# Side-chain swaps in a nanobody against a Meloidogyne protein

The target is the TAR DNA-binding protein 43 N-terminal domain-containing protein from Meloidogyne.

Target sequence: MANDENGLHVVNEDEEIGDQFILVLDPTDNDPVEILLSKDQTLPISSLEHAFPGAHGLKYKNPSTGGKRIVSFDDNKKAFVAPSDGWGGKLFDVIFQPKVPPIVSVSSGEFF

Starting nanobody, numbered sequentially rather than by an antibody scheme: EVQLVESGGGLVQAGGSLRLSCVASGIIVEDHFLAWYRQPPGNERDWVATIFYEHTRYADSVKGRFTVSRDNAKNTLYLQMNSLEPEDTATYYCWDQPSNIWGQGTLVTVSS

Predicted complex (target, then binder):
């Protein structure tokens, strides 16, 4: 006897809570990282740095203009604050510290 | 050349359902960050849902009612809309983030 799942039962139970995270493109592969937001809807720089060592900033492509926008940073909270139109609908990229070329040498706790 | 063509819009009574399609060419939907947006009459375009690999996200106003999906073999993005409300009345657009290309839109009218 066939189980006729007519698709009448929509079971997106994980969607009831709403979005509490952002998607950040992993530059080393095509597997995006989900990074949870704090309850105040900010993204702590420490959360970004733990996922992406050397992270300095965050950007996304603005769907209205097609241009890149930098996410604002709150120095008091040490966190990125939501764009004026919210966190949703965006795929984020990390801005890394651009100054030092990679140097494959000492392991004394800093990468160059 | 990248093209996105939406279809499936129409007039439906409140509580009804529609499935929108977005047929893509010039891209491979499987590995692109894709989104549905909508523009209510006289208003700005609002984010509705995104899909990127296994990740789906929804605006709070549609959570639990709308489901985004894709069919990689048909290179097509879908939006299943259930329990439609008059406030869902809008022109619905699909958007390809890497190319910043929009479809022409498909009108959904939900009558009370």
């Amino acid at each position: 006897m066939a189980n006729d799942e007519n698709g009448l039962h929509v079971v997106n139970e994980d969607e009831e809570i709403g979005d509490q995270f952002i998607l950040v493109l992993d530059p080393t592969d095509n597997d995006p990282v989900e990074i949870l937001l704090s309850k105040d809807q900010t993204l702590p720089i420490s959360s970004l740095e733990h996922a992406f060592p050397g992270a300095h900033g965050l950007k996304y492509k603005n769907p209205s203009t097609g241009g890149k926008r930098i996410v604002s940073f709150d120095d008091n909270k040490k966190a990125f604050v939501a764009p004026s139109d919210g966190w949703g609908g965006k795929l984020f990229d990390v801005i890394f510290q651009p100054k030092v070329p990679p140097i494959v040498s000492v392991s004394s706790g800093e990468f160059f | 050349e990248v093209q996105l063509v939406e279809s499936g819009g129409g007039l439906v009574q409140a509580g009804g359902s529609l499935r929108l399609s977005c047929v893509a060419s010039g891209i491979i939907v499987e590995d692109h960050f894709l989104a549905w947006y909508r523009q209510p009459p006289g208003n700005e375009r609002d984010w509705v849902a995104t899909i990127f690999y296994e990740h789906t996200r929804y605006a709070d106003s549609v959570k639990g009612r709308f489901t985004v999906s894709r069919d990689n073999a048909k290179n097509t993005l879908y939006l299943q809309m259930n329990s439609l409300e008059p406030e869902d009345t809008a022109t619905y657009y699909c958007w390809d983030q890497p190319s910043n290309i929009w479809g022409q839109g498909t009108l959904v009218t939900v009558s009370s």

Every structure and binding outcome here comes from a computed prediction of the interface, not from measurement.

## Phe33Glu

The first candidate puts glutamate in place of binder Phe33, a CDR1 residue that rests against target Gly89, Lys90 and Leu91. It is predicted to bind much more weakly than the starting design, which remains the incumbent. No reliable pose emerges. Despite the nearby lysine, a carboxylate probably suits this patch poorly, since it is costly to bury beside a leucine.

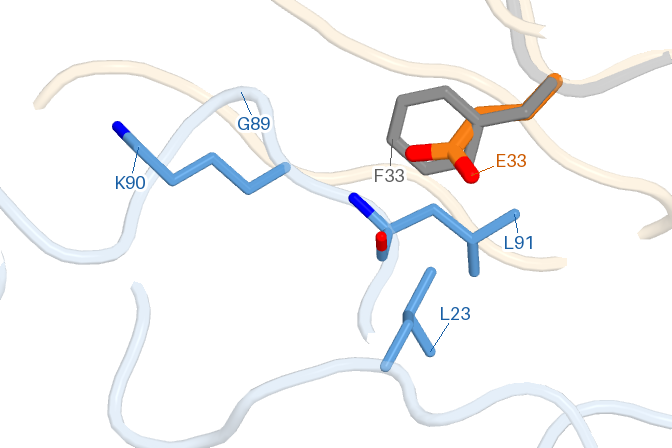
Phe33Glu overlaid on the incumbent's pose, with the old side chain gray, the new one orange, and target Leu23, Gly89, Lys90 and Leu91 blue. In every panel, a dashed line is a polar contact in that particular model; the discussion ignores those that don't recur across predictions.

## Phe52Arg and Tyr53Lys

Two CDR2 aromatics become basic residues. Binder Phe52 lies against target Leu25, Pro32 and Leu91, while Tyr53 grazes target Asn30 and Pro32. The pair is predicted to be deleterious. The binder cannot be placed with confidence; charge beside the nonpolar patch is a plausible cause, but neither swap is isolated.

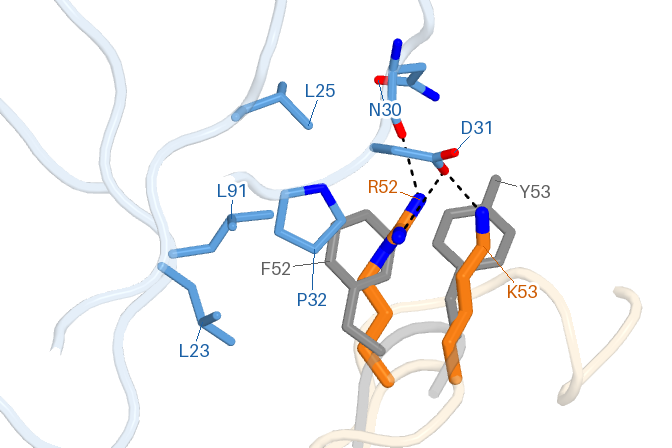
Phe52Arg and Tyr53Lys with target Leu25, Asn30, Pro32 and Leu91.

## Tyr53Trp and Trp95Met

This candidate enlarges binder Tyr53, at the fringe of target Asn30 and Pro32, and substitutes methionine for CDR3 Trp95, which contacts target Pro63. Predicted binding is much weaker. The new contacts are uncertain. Aromatic rings pair well with proline, so losing Trp95 may matter, although added bulk at position 53 could also contribute.

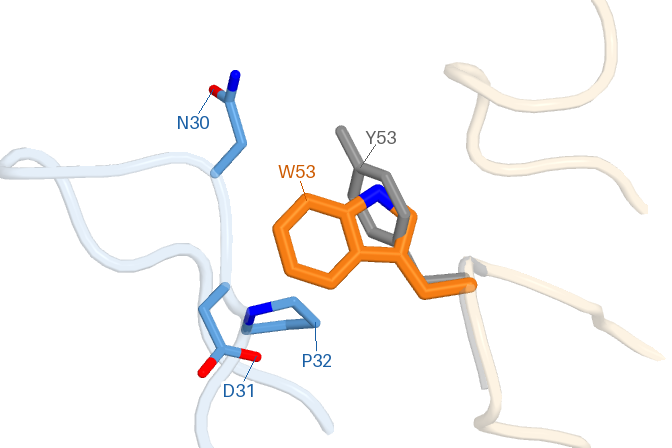
Tyr53Trp overlaid on the incumbent's pose, near target Asn30, Asp31 and Pro32.

## Phe52Ile and Tyr58Arg

Isoleucine replaces binder Phe52 over target Leu25, Pro32 and Leu91, and arginine replaces CDR2 Tyr58, which has no consistent target contact. The candidate is predicted to bind more weakly than the incumbent. Without a dependable pose, the altered shape at position 52 cannot be separated from the new charge at 58.

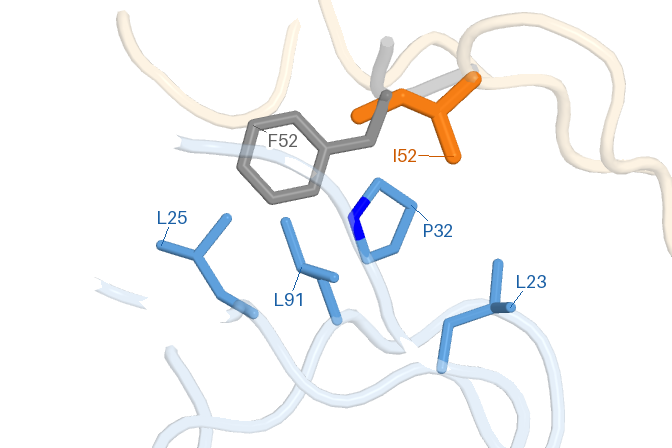
Phe52Ile with target Leu23, Leu25, Pro32 and Leu91.

## Phe33Trp

Binder Phe33, which covers target Gly89, Lys90 and Leu91, becomes the larger tryptophan. This swap is predicted to be strongly deleterious, and the modelled complex has no settled geometry. Aromatic character alone appears insufficient: the site may fit a phenyl ring too closely to accept an indole.

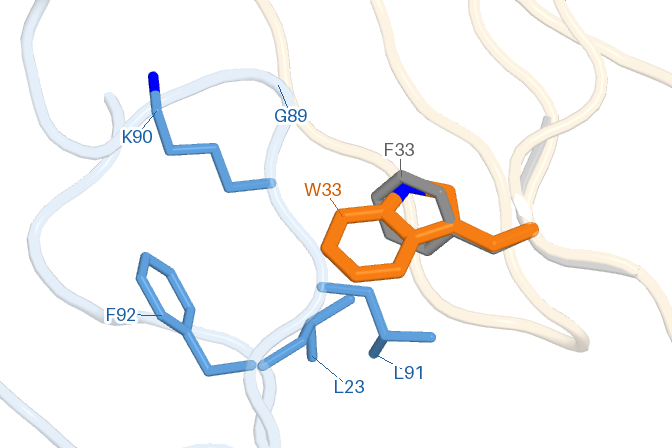
Phe33Trp superimposed on the incumbent's pose, with target Leu23, Gly89, Lys90, Leu91 and Phe92.

## Phe33Arg and Pro98Phe

Arginine takes the place of binder Phe33 against target Gly89 to Leu91. Phenylalanine replaces CDR3 Pro98, whose backbone hydrogen-bonds to target Lys61. Together they are predicted to weaken binding greatly, and no trustworthy pose results. Arginine may bury a charge next to target Lys90, while the new ring could disturb CDR3.

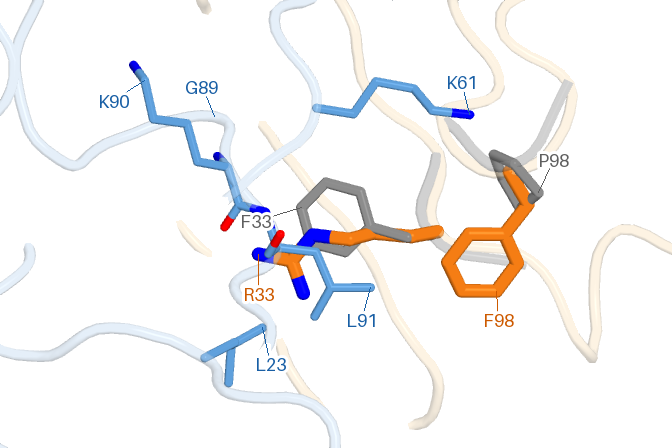
Phe33Arg and Pro98Phe overlaid on the incumbent's pose, with target Lys61, Gly89, Lys90 and Leu91.

## Phe33Tyr and Asn100Tyr

Tyrosines replace both binder Phe33, beside target Gly89 to Leu91, and CDR3 Asn100, which touches target Gly66. The candidate is predicted to bind much more weakly. Its contacts cannot be assigned. Even an added hydroxyl may be unwelcome at position 33, but crowding at position 100 is also possible.

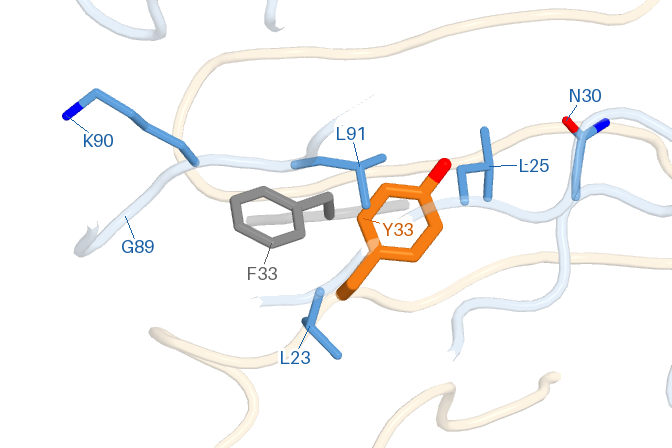
Phe33Tyr with target Leu23, Leu25, Asn30 and Gly89 to Leu91.

## Thr56Tyr

Binder Thr56, a CDR2 residue without a stable target partner, becomes tyrosine. The swap is predicted to be neutral and is not kept. The binder adopts a different pose, yet the tyrosine also finds no lasting contact, which suggests that this side chain contributes little to the interface.

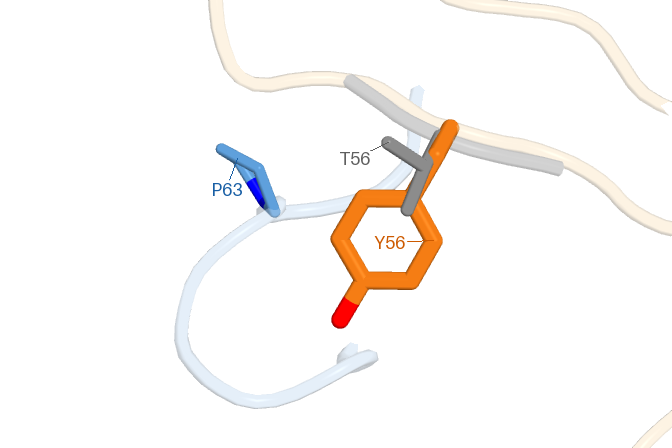
Thr56Tyr with target Pro63, showing the earlier binder overlaid on the new pose.

## Tyr53Asp

Aspartate replaces binder Tyr53, which only brushes target Asn30 and Pro32. Weaker binding is predicted, and the pose is uncertain. Such light contacts do not readily explain the loss, although repulsion from neighbouring target Asp31 is one possibility.

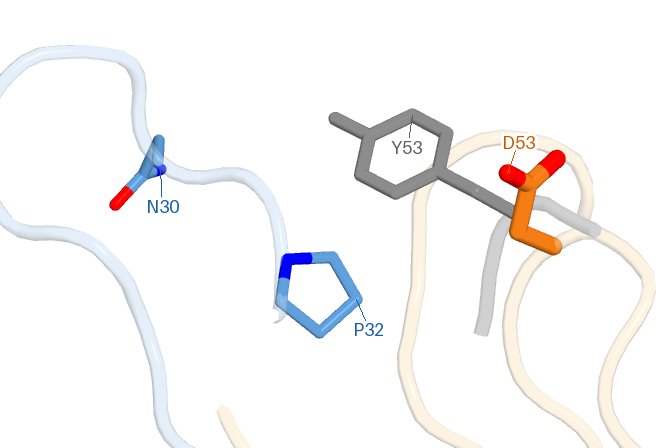
Tyr53Asp beside target Asn30 and Pro32.

## Phe52Ile and Arg57Tyr

Binder Phe52, over target Leu25, Pro32 and Leu91, again becomes isoleucine. Tyrosine replaces CDR2 Arg57, which lies against target Phe21 and hydrogen-bonds to its backbone. The combination is predicted to be deleterious. No clear pose is available; a rigid ring might fail to reproduce the backbone bond, but either swap could be responsible.

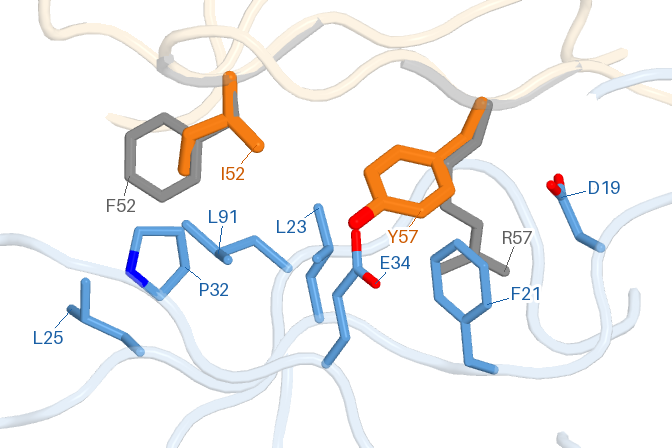
Arg57Tyr and Phe52Ile overlaid on the incumbent's pose, with target Phe21, Leu25, Pro32 and Leu91.

## Tyr53Ser and His55Val

Serine replaces binder Tyr53, lightly in touch with target Asn30 and Pro32. Valine replaces CDR2 His55, which contacts target Leu23, Pro32 and Glu34 and hydrogen-bonds to that glutamate. This candidate is predicted to bind much more weakly. Its geometry is unresolved, but valine's side chain cannot form the hydrogen bond, a likely cost alongside the loss of both rings.

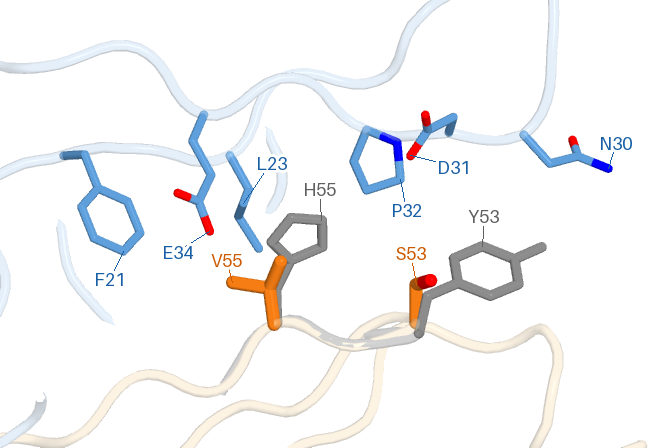
His55Val and Tyr53Ser superimposed on the incumbent's pose, with target Leu23, Asn30, Pro32 and Glu34.

## Thr50Ser and Phe52Leu

Binder Thr50, in CDR2, just reaches target Gly89 and becomes serine. Binder Phe52, against target Leu25, Pro32 and Leu91, becomes leucine. The two swaps are predicted to be strongly deleterious. With no reliable pose, contacts do not explain so large an effect from conservative changes, and the starting design remains the incumbent.

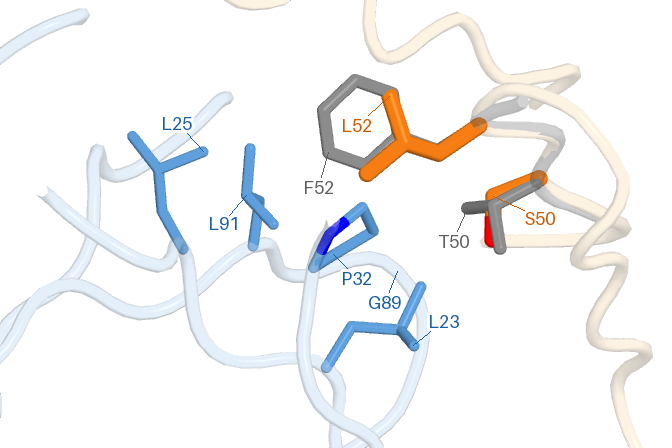
Phe52Leu and Thr50Ser overlaid on the incumbent's pose, with target Leu25, Pro32, Gly89 and Leu91.

## Tyr58Gln and Gln97Glu

Glutamine replaces binder Tyr58, which lacks a persistent contact, and glutamate replaces CDR3 Gln97, whose backbone hydrogen-bonds to target Lys61. The candidate is predicted to bind more tightly and becomes the incumbent, carrying both swaps forward.

Binder Glu97 keeps the backbone bond and now also rests against target Lys61, as does binder Trp95. Binder Gln58 still has no regular partner. Attraction between the new carboxylate and the lysine is a reasonable explanation, though an indirect contribution from position 58 cannot be excluded.

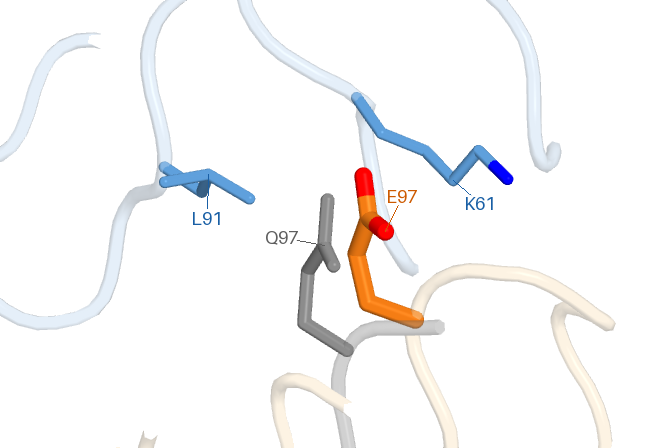
Gln97Glu with target Lys61 and Leu91.

## Arg57Gln and Pro98Ala

Binder Arg57, which contacts target Phe21 and hydrogen-bonds to its backbone, becomes glutamine. Binder Pro98, bonded through its own backbone to target Lys61, becomes alanine. Much tighter binding is predicted, and both swaps enter the incumbent.

Each new residue preserves its predecessor's contacts, and the differences lie elsewhere. Binder Glu97 gains contact with target Leu91. Two interactions seen in the starting design return: the hydrogen bond from framework Tyr37 to the target Gly89 backbone, and the contact of binder His55 with target Pro32. Meanwhile, binder Thr50 eases away from target Gly89, and binder Trp95 leaves target Lys61. A shorter, neutral residue at 57 and a less constrained CDR3 may let the interface settle more favorably, but their separate effects are unknown.

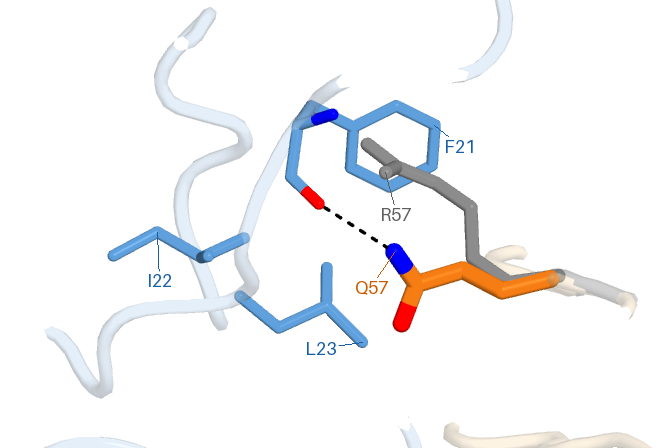
Arg57Gln with target Phe21, Ile22 and Leu23, showing the earlier binder overlaid on the new pose.

## Thr50Asn

Asparagine replaces binder Thr50, which makes only marginal contact with target Gly89. The swap is predicted to be beneficial, and this candidate becomes the incumbent.

Binder Asn50 hydrogen-bonds to the target Gly89 backbone. Binder Phe33 also gains contact with target Leu23, while framework Trp102 loses a hydrogen bond to the target Pro63 backbone. Glycine leaves its main chain accessible, and the longer amide probably reaches a partner that threonine cannot.

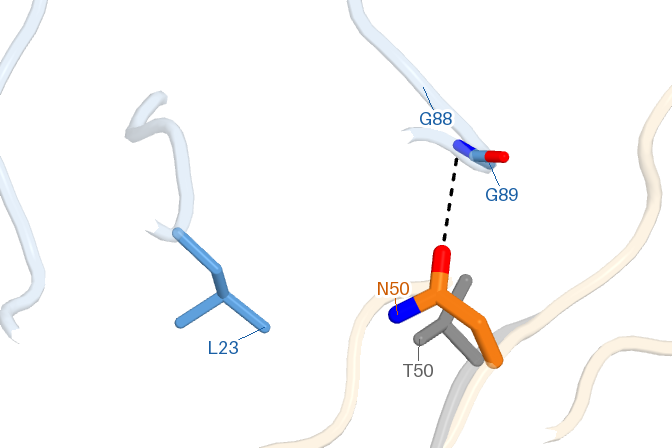
Thr50Asn with target Leu23, Gly88 and Gly89.

## Phe52Gly

This swap removes the side chain of binder Phe52, which still covers target Leu25, Pro32 and Leu91. The candidate is predicted to bind much more weakly, so the incumbent stands. No convincing pose remains. Glycine probably leaves the nonpolar patch uncovered and may also loosen CDR2.

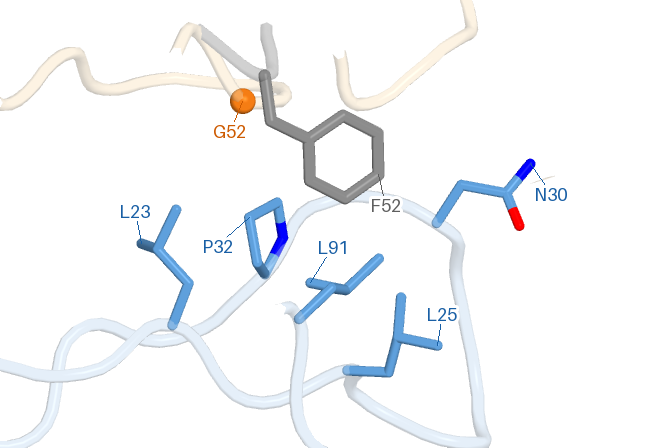
Phe52Gly overlaid on the incumbent's pose, with target Leu25, Pro32 and Leu91.

## Phe52Val

Valine replaces binder Phe52 at the same patch of target Leu25, Pro32 and Leu91. Predicted binding is essentially unchanged, and the incumbent keeps its phenylalanine. Of the three contacts, binder Val52 retains only target Pro32. In this background, a small hydrophobic group against the proline appears to be enough.

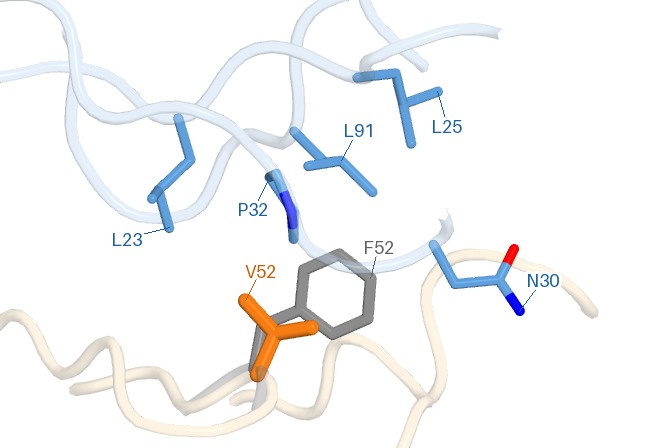
Phe52Val with target Leu25, Pro32 and Leu91.

## The final design

The best design carries Thr50Asn, Arg57Gln, Tyr58Gln, Gln97Glu and Pro98Ala. It is predicted to bind much more tightly than the starting nanobody, and its interface is modelled with confidence.

Final sequence: EVQLVESGGGLVQAGGSLRLSCVASGIIVEDHFLAWYRQPPGNERDWVANIFYEHTQQADSVKGRFTVSRDNAKNTLYLQMNSLEPEDTATYYCWDEASNIWGQGTLVTVSS

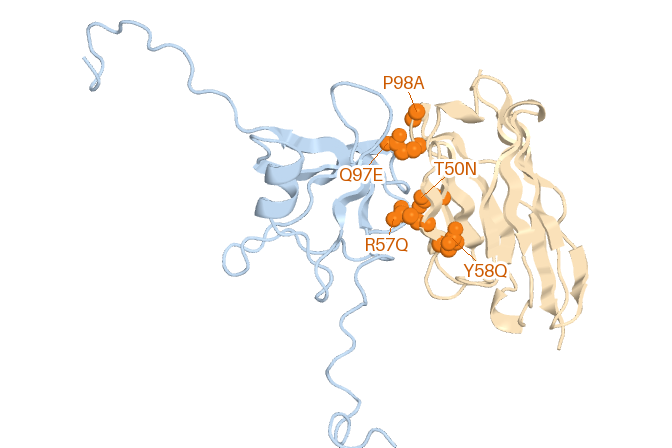
The final complex, with the target pale blue, the binder pale orange and the side chains that differ from the start as orange spheres.

## What the predictions favor

The predictions favor nonpolar cover for target Leu23, Leu25, Pro32 and Leu91, supplied largely by binder positions 33 and 52. Phenylalanine is preferred at 33, where glutamate and tryptophan are each predicted to be strongly deleterious. Position 52 accepts phenylalanine or valine in the final background. Beside them, binder Tyr53 lies along target Asn30 to Pro32, and binder His55 combines packing with hydrogen bonds to target Asp31 and Glu34.

Around this patch, the favored design meets the target backbone with neutral amides: binder Asn50 bonds to target Gly89, and binder Gln57 to target Phe21. In CDR3, acidic Glu97 and small Ala98 hold target Lys61 through their backbones. Of the retained swaps, only Thr50Asn is supported on its own. Binder aromatics complete the surface, with Tyr37, Trp95 and Trp102 around target Pro63 and framework Trp47 against target Gly88 and Gly89, although none is varied alone.

The predictions argue against charge or extra bulk at binder position 33, glycine at 52 and aspartate at 53. Paired swaps also suggest caution about replacing binder His55 or Trp95, or placing arginine, isoleucine or leucine at 52.